Target, a MEKHLA domain-containing protein from Lysobacter (possibly one domain of it): MPDRTELAAAHALIESSYLHWTGQALSDETDRVDWLYSQAPFALLAHGGQDDPLFIYANTAAQTLFEYSWEQIVGLPSRLSAPQAQRSARATALRQVETEGLVRNYSGLRVSRNGRRFWIESVTLWKLRDAAGGSAGLAALIPSWRSD

Starting binder, a 79-residue minibinder: SMTLKEIKKDMKKALKKILKKSKSKQEKRYIEAVIEDLDKVTDKEEMKDLLEEISIDMPKNKDLKKMVKYFQKALKKAN

Predicted starting complex, target first:
């Protein structure tokens, strides 16, 4: 279970960056943090800006999809969510996000903690910006997925 | 020019040197994972993909960046 302060900080980063790149809010809900974390029908994930980036956030839909609890996924290298054969394609998309700030309609093969493979579809990827406007990581919004 | 087999051998040696001098648990864990992945590489496209992946995963590591540039050039010339 995430700490309330940690959750709020992650949401501020994710939501403000999404607004910056898209011009739109992630949610119109009054309690955006609770809705995005607990109730959103899409998976929401983020990793930090350090080398070999680690996951810093996953909402409950993402935790269910990837079969990780919060405590298991936060701190995990995000590259491990893709099968080895697909990591180059993933890396290309991440490079595009770093360069352009926003990638829409991304699809890719992913793997859960238990080895279950699935395709994520219609994914939006965006660059995270800290308060100084510096690169702080990447977030993904995954609205649909299907079995491999 | 070098063969893929020779490139793999030299790259593994370079990775082990970087691993030995690393002071970061995260960096060490990453390099160990790359060595395992390198052992599984069977063709030039997989090697190209692995090199690109390292450059994306570790953009701030100077030793790995230099290694990647060197082996990308070697791979372009390979038989």

The site on the target has two parts. Its loops supply G49, the acidic pair D51 and D52, P53, L54 and P77. Its helices supply the arginines R79, R87, R90 and R95, along with Q84, S88, A91 and L94. The starting binder meets them with helix 2 (Q26, Y30, D37), helix 3 (D49, E53, S55, I56, D57) and the following loop (M58 to N61).

Every structure and effect described here is computed by a predictive model rather than measured. Each mutant is built on the incumbent, the best design so far, and compared with it.

## Q26→L + D57→L

The Q26→L + D57→L mutant shows reduced predicted binding. In the starting binder, Q26 hydrogen-bonds to the backbone of target D51 and D52, while D57 makes a main-chain hydrogen bond with target D52, close enough for their like charges to meet. With both leucines, the model cannot place the binder reliably. Leucine has no polar side-chain group to offer this polar region, but either replacement could be responsible. Neither is kept.

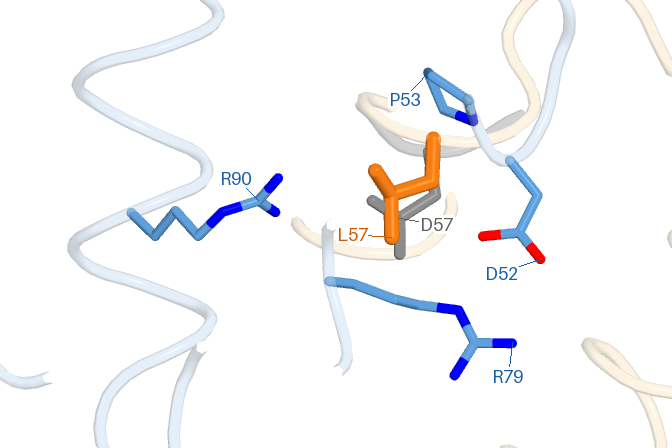
D57→L with target D52, P53, R79 and R90, the old side chain in gray, the new in orange and the target's residues in blue. Each close-up shows one of several predicted models, with close polar atoms joined by dashes; only those that persist from model to model count as bonds in the text.

## K48→A + P59→S

When you put K48→A + P59→S into the binder, predicted affinity rises. Position 48 has no lasting contact with the target as lysine or alanine. P59 rests against target D51, whereas S59 hydrogen-bonds to it through the binder's backbone, and binder E52 gains a salt bridge with target R95. Replacing proline frees a backbone NH, which may help, although the two replacements are not tested apart. This mutant becomes the incumbent.

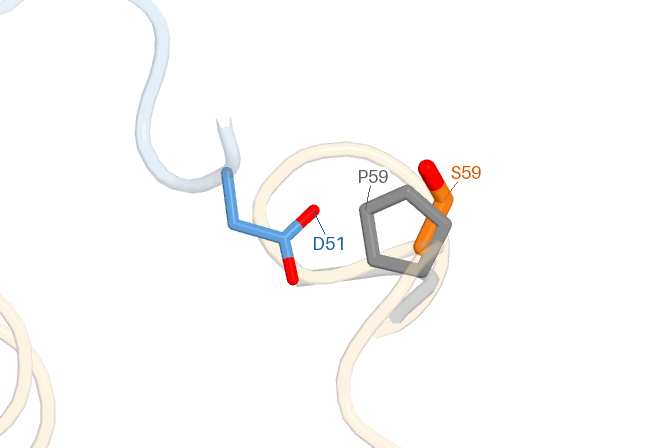
P59→S beside target D51.

## D57→A

In this model, D57→A appears to leave the binder far worse at binding the target, with no dependable bound arrangement. The incumbent's hydrogen bond from D57 to target D52 uses only backbone atoms, which alanine also has, so that contact does not explain the loss. The carboxylate may matter because target R79 and R90 lie nearby. D57 stays.

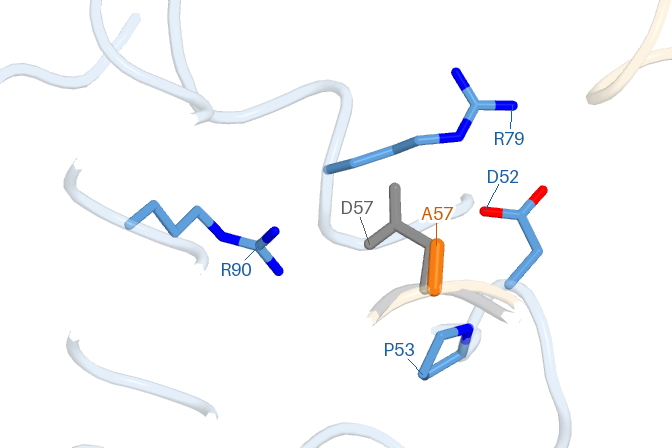
D57→A with target D52, P53, R79 and R90.

## D57→N

The D57→N mutant shows sharply reduced predicted binding. Asparagine keeps roughly the size and shape of aspartate but drops its charge, and the main-chain link to target D52 can no longer be assigned with confidence. This suggests that the negative charge itself matters here, and the incumbent stands.

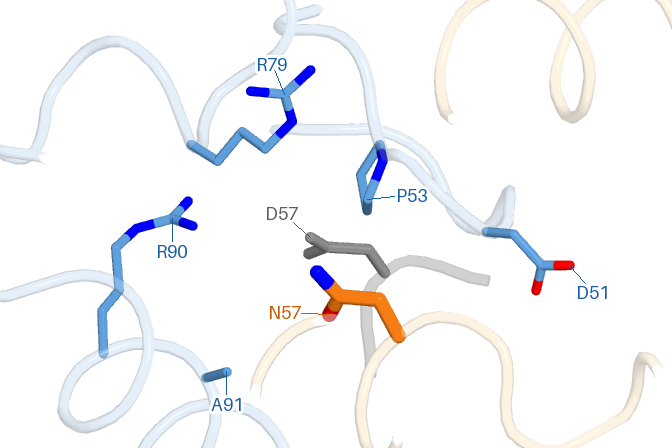
D57→N among target D51, P53, R79, R90 and A91.

## E53→D

With E53→D in the binder, predicted affinity falls steeply. Binder E53 lies against target R87, and the aspartate version has no well-defined position on the target. Charge is conserved, so the likely cause is the shorter reach, or aspartate's poorer fit in a helix. E53 is retained.

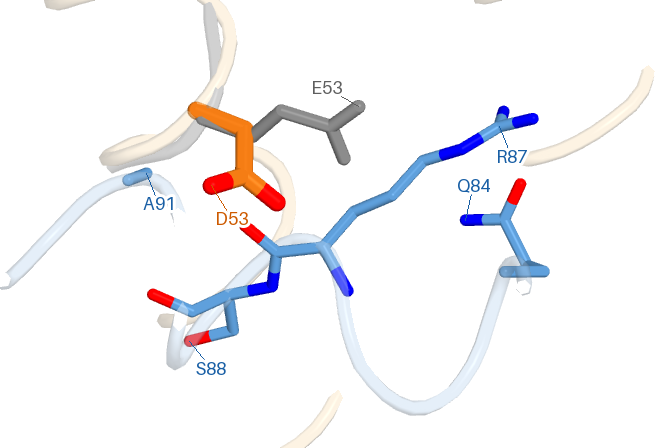
E53→D facing target Q84, R87, S88 and A91.

## I56→V

In this model, I56→V appears to make the binder better at binding the target. Both side chains nestle against target A91, L94 and R95, so the contacts do not account for the gain. Valine is still branched and hydrophobic but one carbon smaller, and it may let helix 3 seat more comfortably. V56 joins the incumbent.

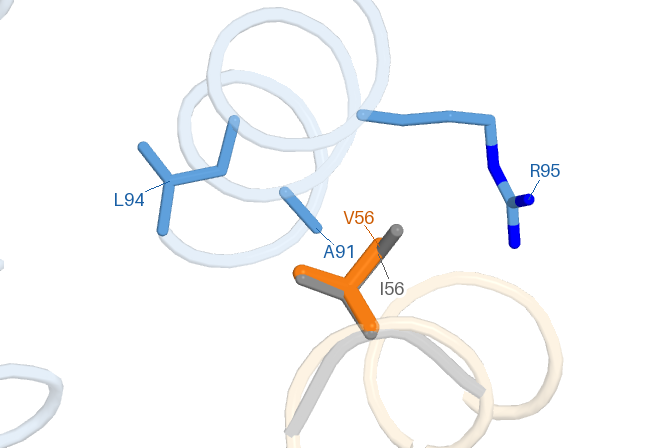
I56→V against target A91, L94 and R95.

## E52→Y + D57→G

The E52→Y + D57→G mutant is predicted to bind much less well. In the incumbent, binder E52 leans on target R95 and forms a salt bridge with it, while D57 bonds to the target's acidic loop. The mutant's placement is uncertain. It removes two negative charges facing an arginine-rich surface, and since other D57 replacements are costly alone, the tyrosine's share is unknown. Both are dropped.

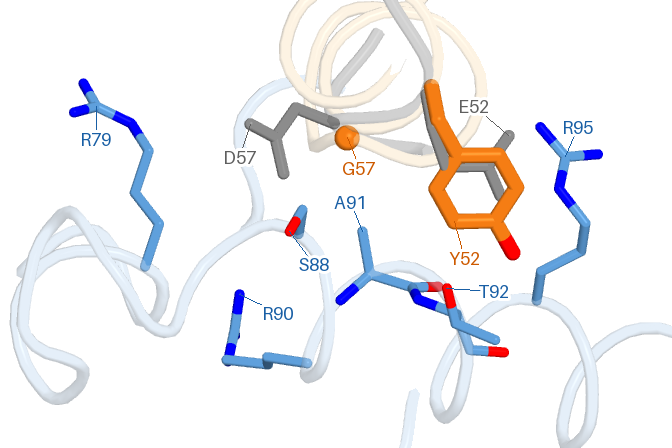
E52→Y + D57→G with target R79, S88, R90, A91, T92 and R95.

## S59→D + K60→Y

When you put S59→D + K60→Y into the binder, expected affinity drops heavily. S59 and K60 both hydrogen-bond to target D51 through their backbones, and K60 also lies against D51 and bonds to the backbone of target G49. The model finds no convincing complex for the mutant. Adding an acid and removing a base beside D51 plausibly creates repulsion, though the two effects cannot be separated. The incumbent is unchanged.

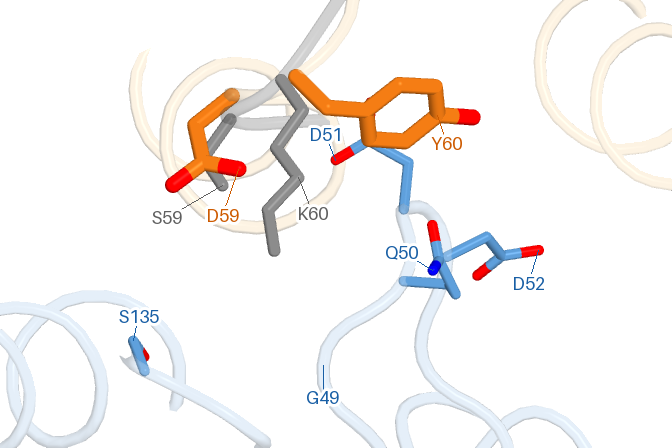
S59→D + K60→Y with target G49, Q50, D51, D52 and S135.

## Y30→T

In this model, Y30→T leaves the binder much poorer at binding the target, and its docking becomes unreliable. The ring of Y30 lies against target D52 and R79. Threonine keeps a hydroxyl but is probably too short to cover either, and it lacks the flat face that suits an arginine. Y30 remains.

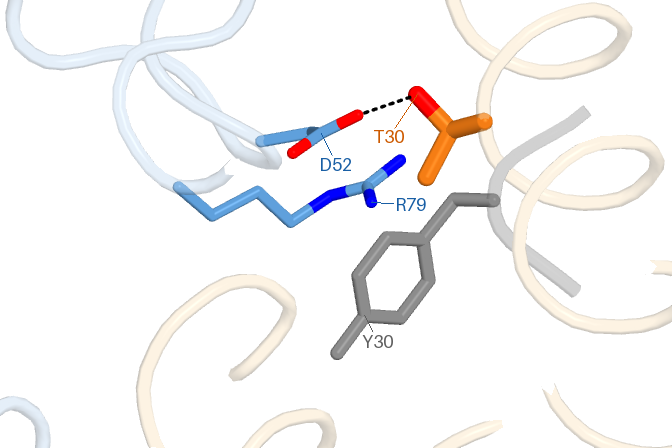
Y30→T next to target D52 and R79.

## E52→Y + V56→E

The E52→Y + V56→E mutant shows greatly reduced predicted binding and does not settle on the target. Tyrosine cannot form the salt bridge that binder E52 makes with target R95. Glutamate at 56 puts a charge where valine meets the nonpolar target residues A91 and L94. Either could be enough, and neither is carried forward.

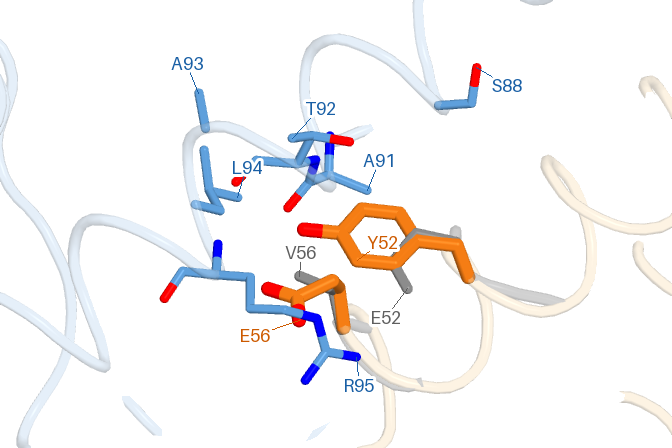
E52→Y + V56→E along target S88, A91, T92, A93, L94 and R95.

## E52→H

Put E52→H into the binder and predicted affinity falls a long way, with no trustworthy docked structure. This time position 52 changes alone. Histidine is mostly neutral and cannot supply glutamate's charge, which suggests that the salt bridge to target R95 is important. The incumbent keeps E52.

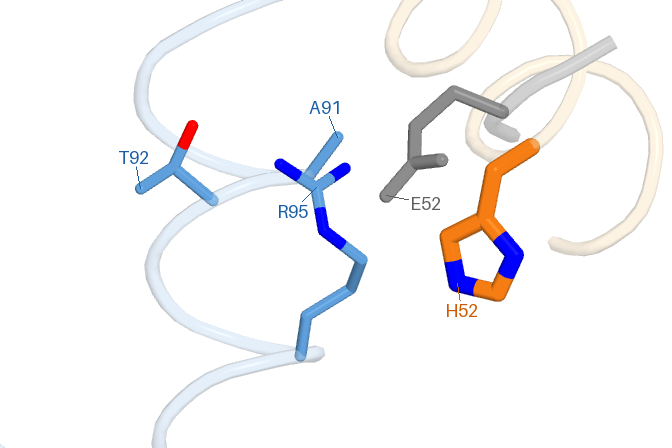
E52→H near target A91, T92 and R95.

## M58→Q

In this model, M58→Q appears to weaken binding greatly. Binder M58 lies across target D51 and D52, while the glutamine version has no clear binding geometry. The side chains are similar in length, so methionine's nonpolar character probably matters, even beside two acids. M58 stays.

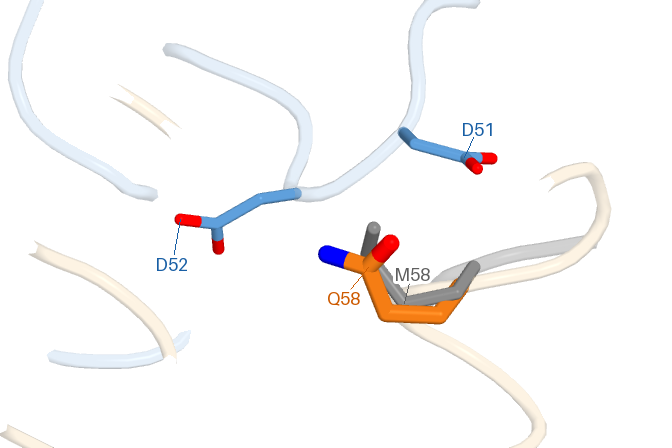
M58→Q beside target D51 and D52.

## D37→K + M58→K

The D37→K + M58→K mutant shows far weaker predicted binding. Binder D37, which forms a salt bridge with target R87 in the starting design, only grazes target Q84 in the incumbent. The mutant docks differently: K37 has no consistent partner, and K58 touches target Q72 instead of D51 and D52. Added positive charge may disfavor the arginine-rich site, but losing the methionine could suffice. Neither lysine is kept.

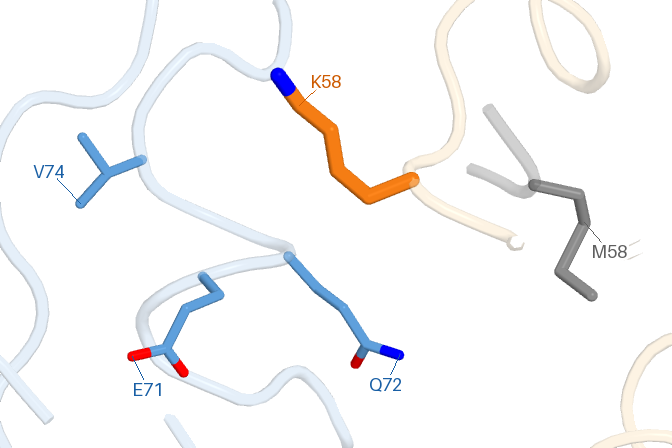
M58→K with target E71, Q72 and V74.

## D57→H

When D57→H goes into the binder, computed affinity falls sharply. The main-chain bond to target D52 gives way to an ill-defined complex. Histidine is bulkier than aspartate and, like alanine and asparagine, lacks its negative charge, which again points to a need for the carboxylate. The incumbent holds.

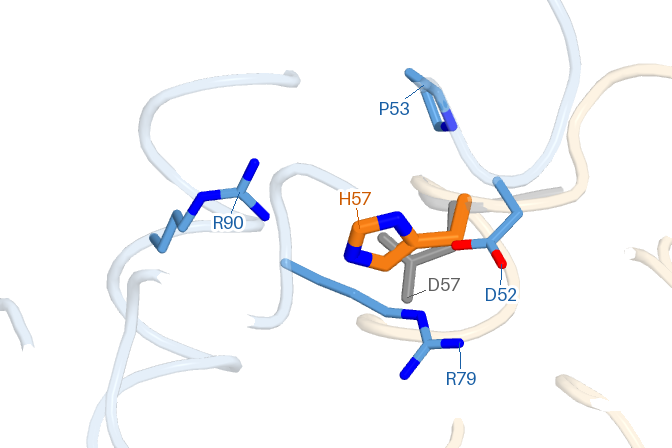
D57→H with target D52, P53, R79 and R90.

## D37→Q

In this model, D37→Q appears to leave the binder far worse at binding, with its position on the target unresolved. The faint contact between D37 and target Q84 does not explain so large an effect. Longer-range attraction to the target's arginines, including its earlier partner R87, is one possibility. D37 is retained.

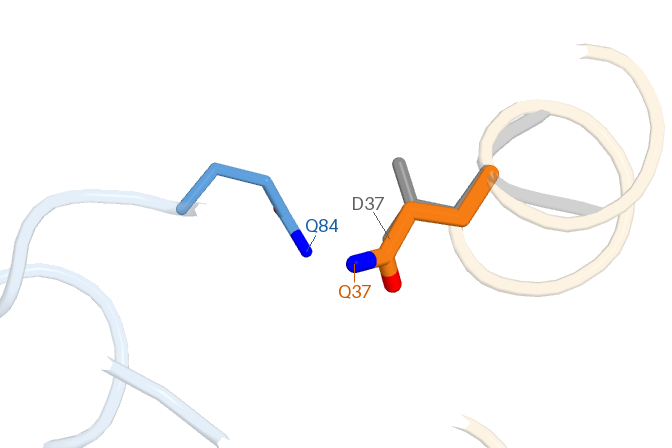
D37→Q near target Q84.

## D37→N + D57→K

The D37→N + D57→K mutant shows much lower predicted binding, and the model cannot commit to a placement. It neutralizes the acid near target Q84 and reverses the charge of the residue bonded to target D52. A lysine there could be repelled by target R79 and R90, but both positions are already sensitive to single replacements. Both aspartates stay.

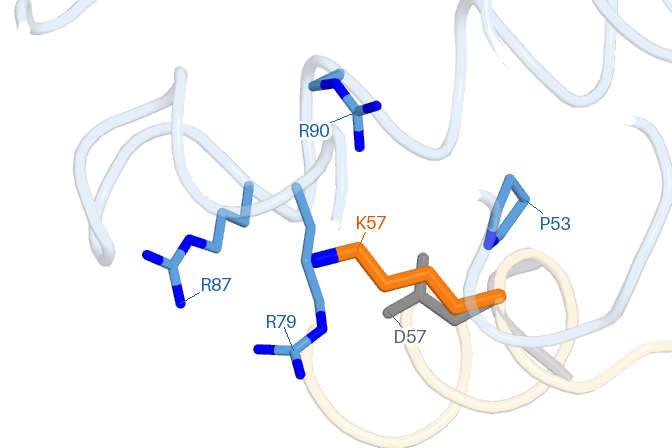
D57→K among target P53, R79, R87 and R90.

## D57→R + M58→Y

With D57→R + M58→Y in the binder, predicted affinity drops severely. The incumbent holds target D51 and D52 through the backbone of D57 and the side chain of M58, and the mutant has no reliable fit. Arginine brings positive charge toward the target's own arginines, while tyrosine is broader and stiffer than methionine. The change at 57 could explain everything, so little is learned about tyrosine. Both are discarded.

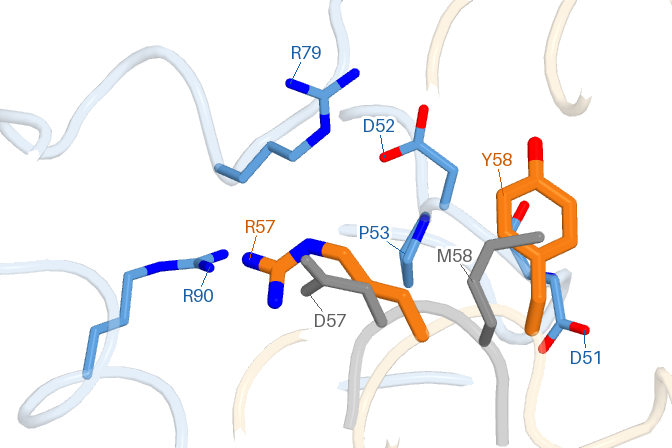
D57→R + M58→Y with target D51, D52, P53, R79 and R90.

## D37→L + K60→S

In this model, D37→L + K60→S appears to make binding far worse and leaves the docking in doubt. Leucine removes the acid near target Q84. Serine lacks the length and charge with which K60 probably engages target G49 and D51. Because D37→Q is damaging alone, this mutant does not establish a need for lysine at 60. The incumbent carries on unchanged.

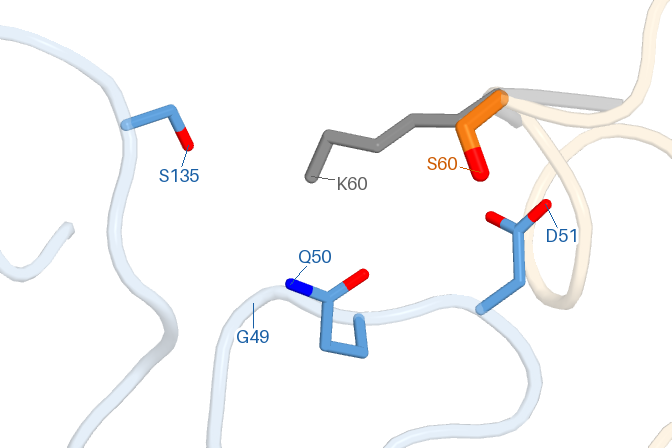
K60→S with target G49, Q50, D51 and S135.

## Q26→N

The Q26→N mutant shows greatly improved predicted binding. In the incumbent, Q26 hydrogen-bonds to target D52, whereas N26 bonds to the backbone of target D51. Binder R29 also gains a salt bridge with target D52, despite coming close to the like-charged target R79. The shorter amide may suit the loop's backbone better while leaving D52 free for R29. This mutant becomes the incumbent.

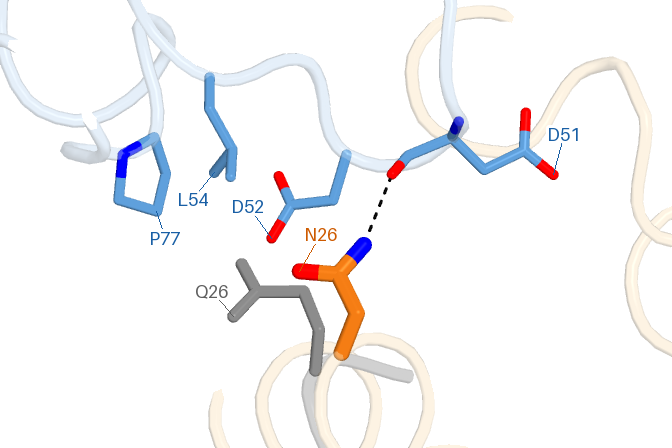
Q26→N with target D51, D52, L54 and P77.

## The resulting design

The best design carries Q26→N + K48→A + I56→V + P59→S. It is predicted to bind far better than the starting binder, with a confidently modelled interface.

Final sequence: SMTLKEIKKDMKKALKKILKKSKSKNEKRYIEAVIEDLDKVTDKEEMADLLEEISVDMSKNKDLKKMVKYFQKALKKAN

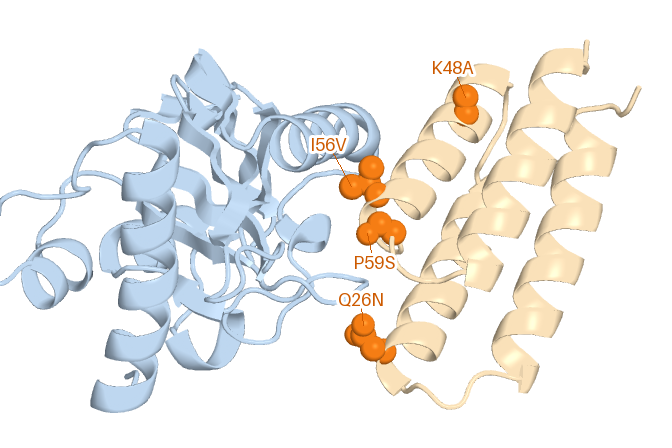
The final complex, with the target in pale blue, the binder in pale orange and the side chains that differ from the start as orange spheres.

## What the target wants

At the target's D51–D52 loop, the predictions favor backbone hydrogen bonds, supplied by binder D57, S59, K60 and N61. They also favor a short amide at 26, an aromatic ring at 30 and methionine at 58, with R29 pairing with target D52. Serine at 59 and lysine at 60 fit this arrangement, but neither is tested in isolation.

Along the target's helical face, the predictions favor acids around a small hydrophobic contact. Binder E52 pairs with target R95, the full-length glutamate at 53 reaches target R87 and S88, and valine at 56 meets target A91, L94 and R95. Binder D49 and S55 hydrogen-bond to target S88 and R95 respectively, and are never varied. The aspartates at 37 and 57 appear to matter much more than their visible contacts suggest.

The predictions argue against removing the negative charge at 37, 52 or 57, shortening E53, shrinking Y30 or making M58 polar. Charge at 56 and an acid at 59 are also suspect, though each appears only alongside another replacement. Conservative changes need individual checks: D57→N and E53→D are heavily penalized in the model, while I56→V and Q26→N are favored.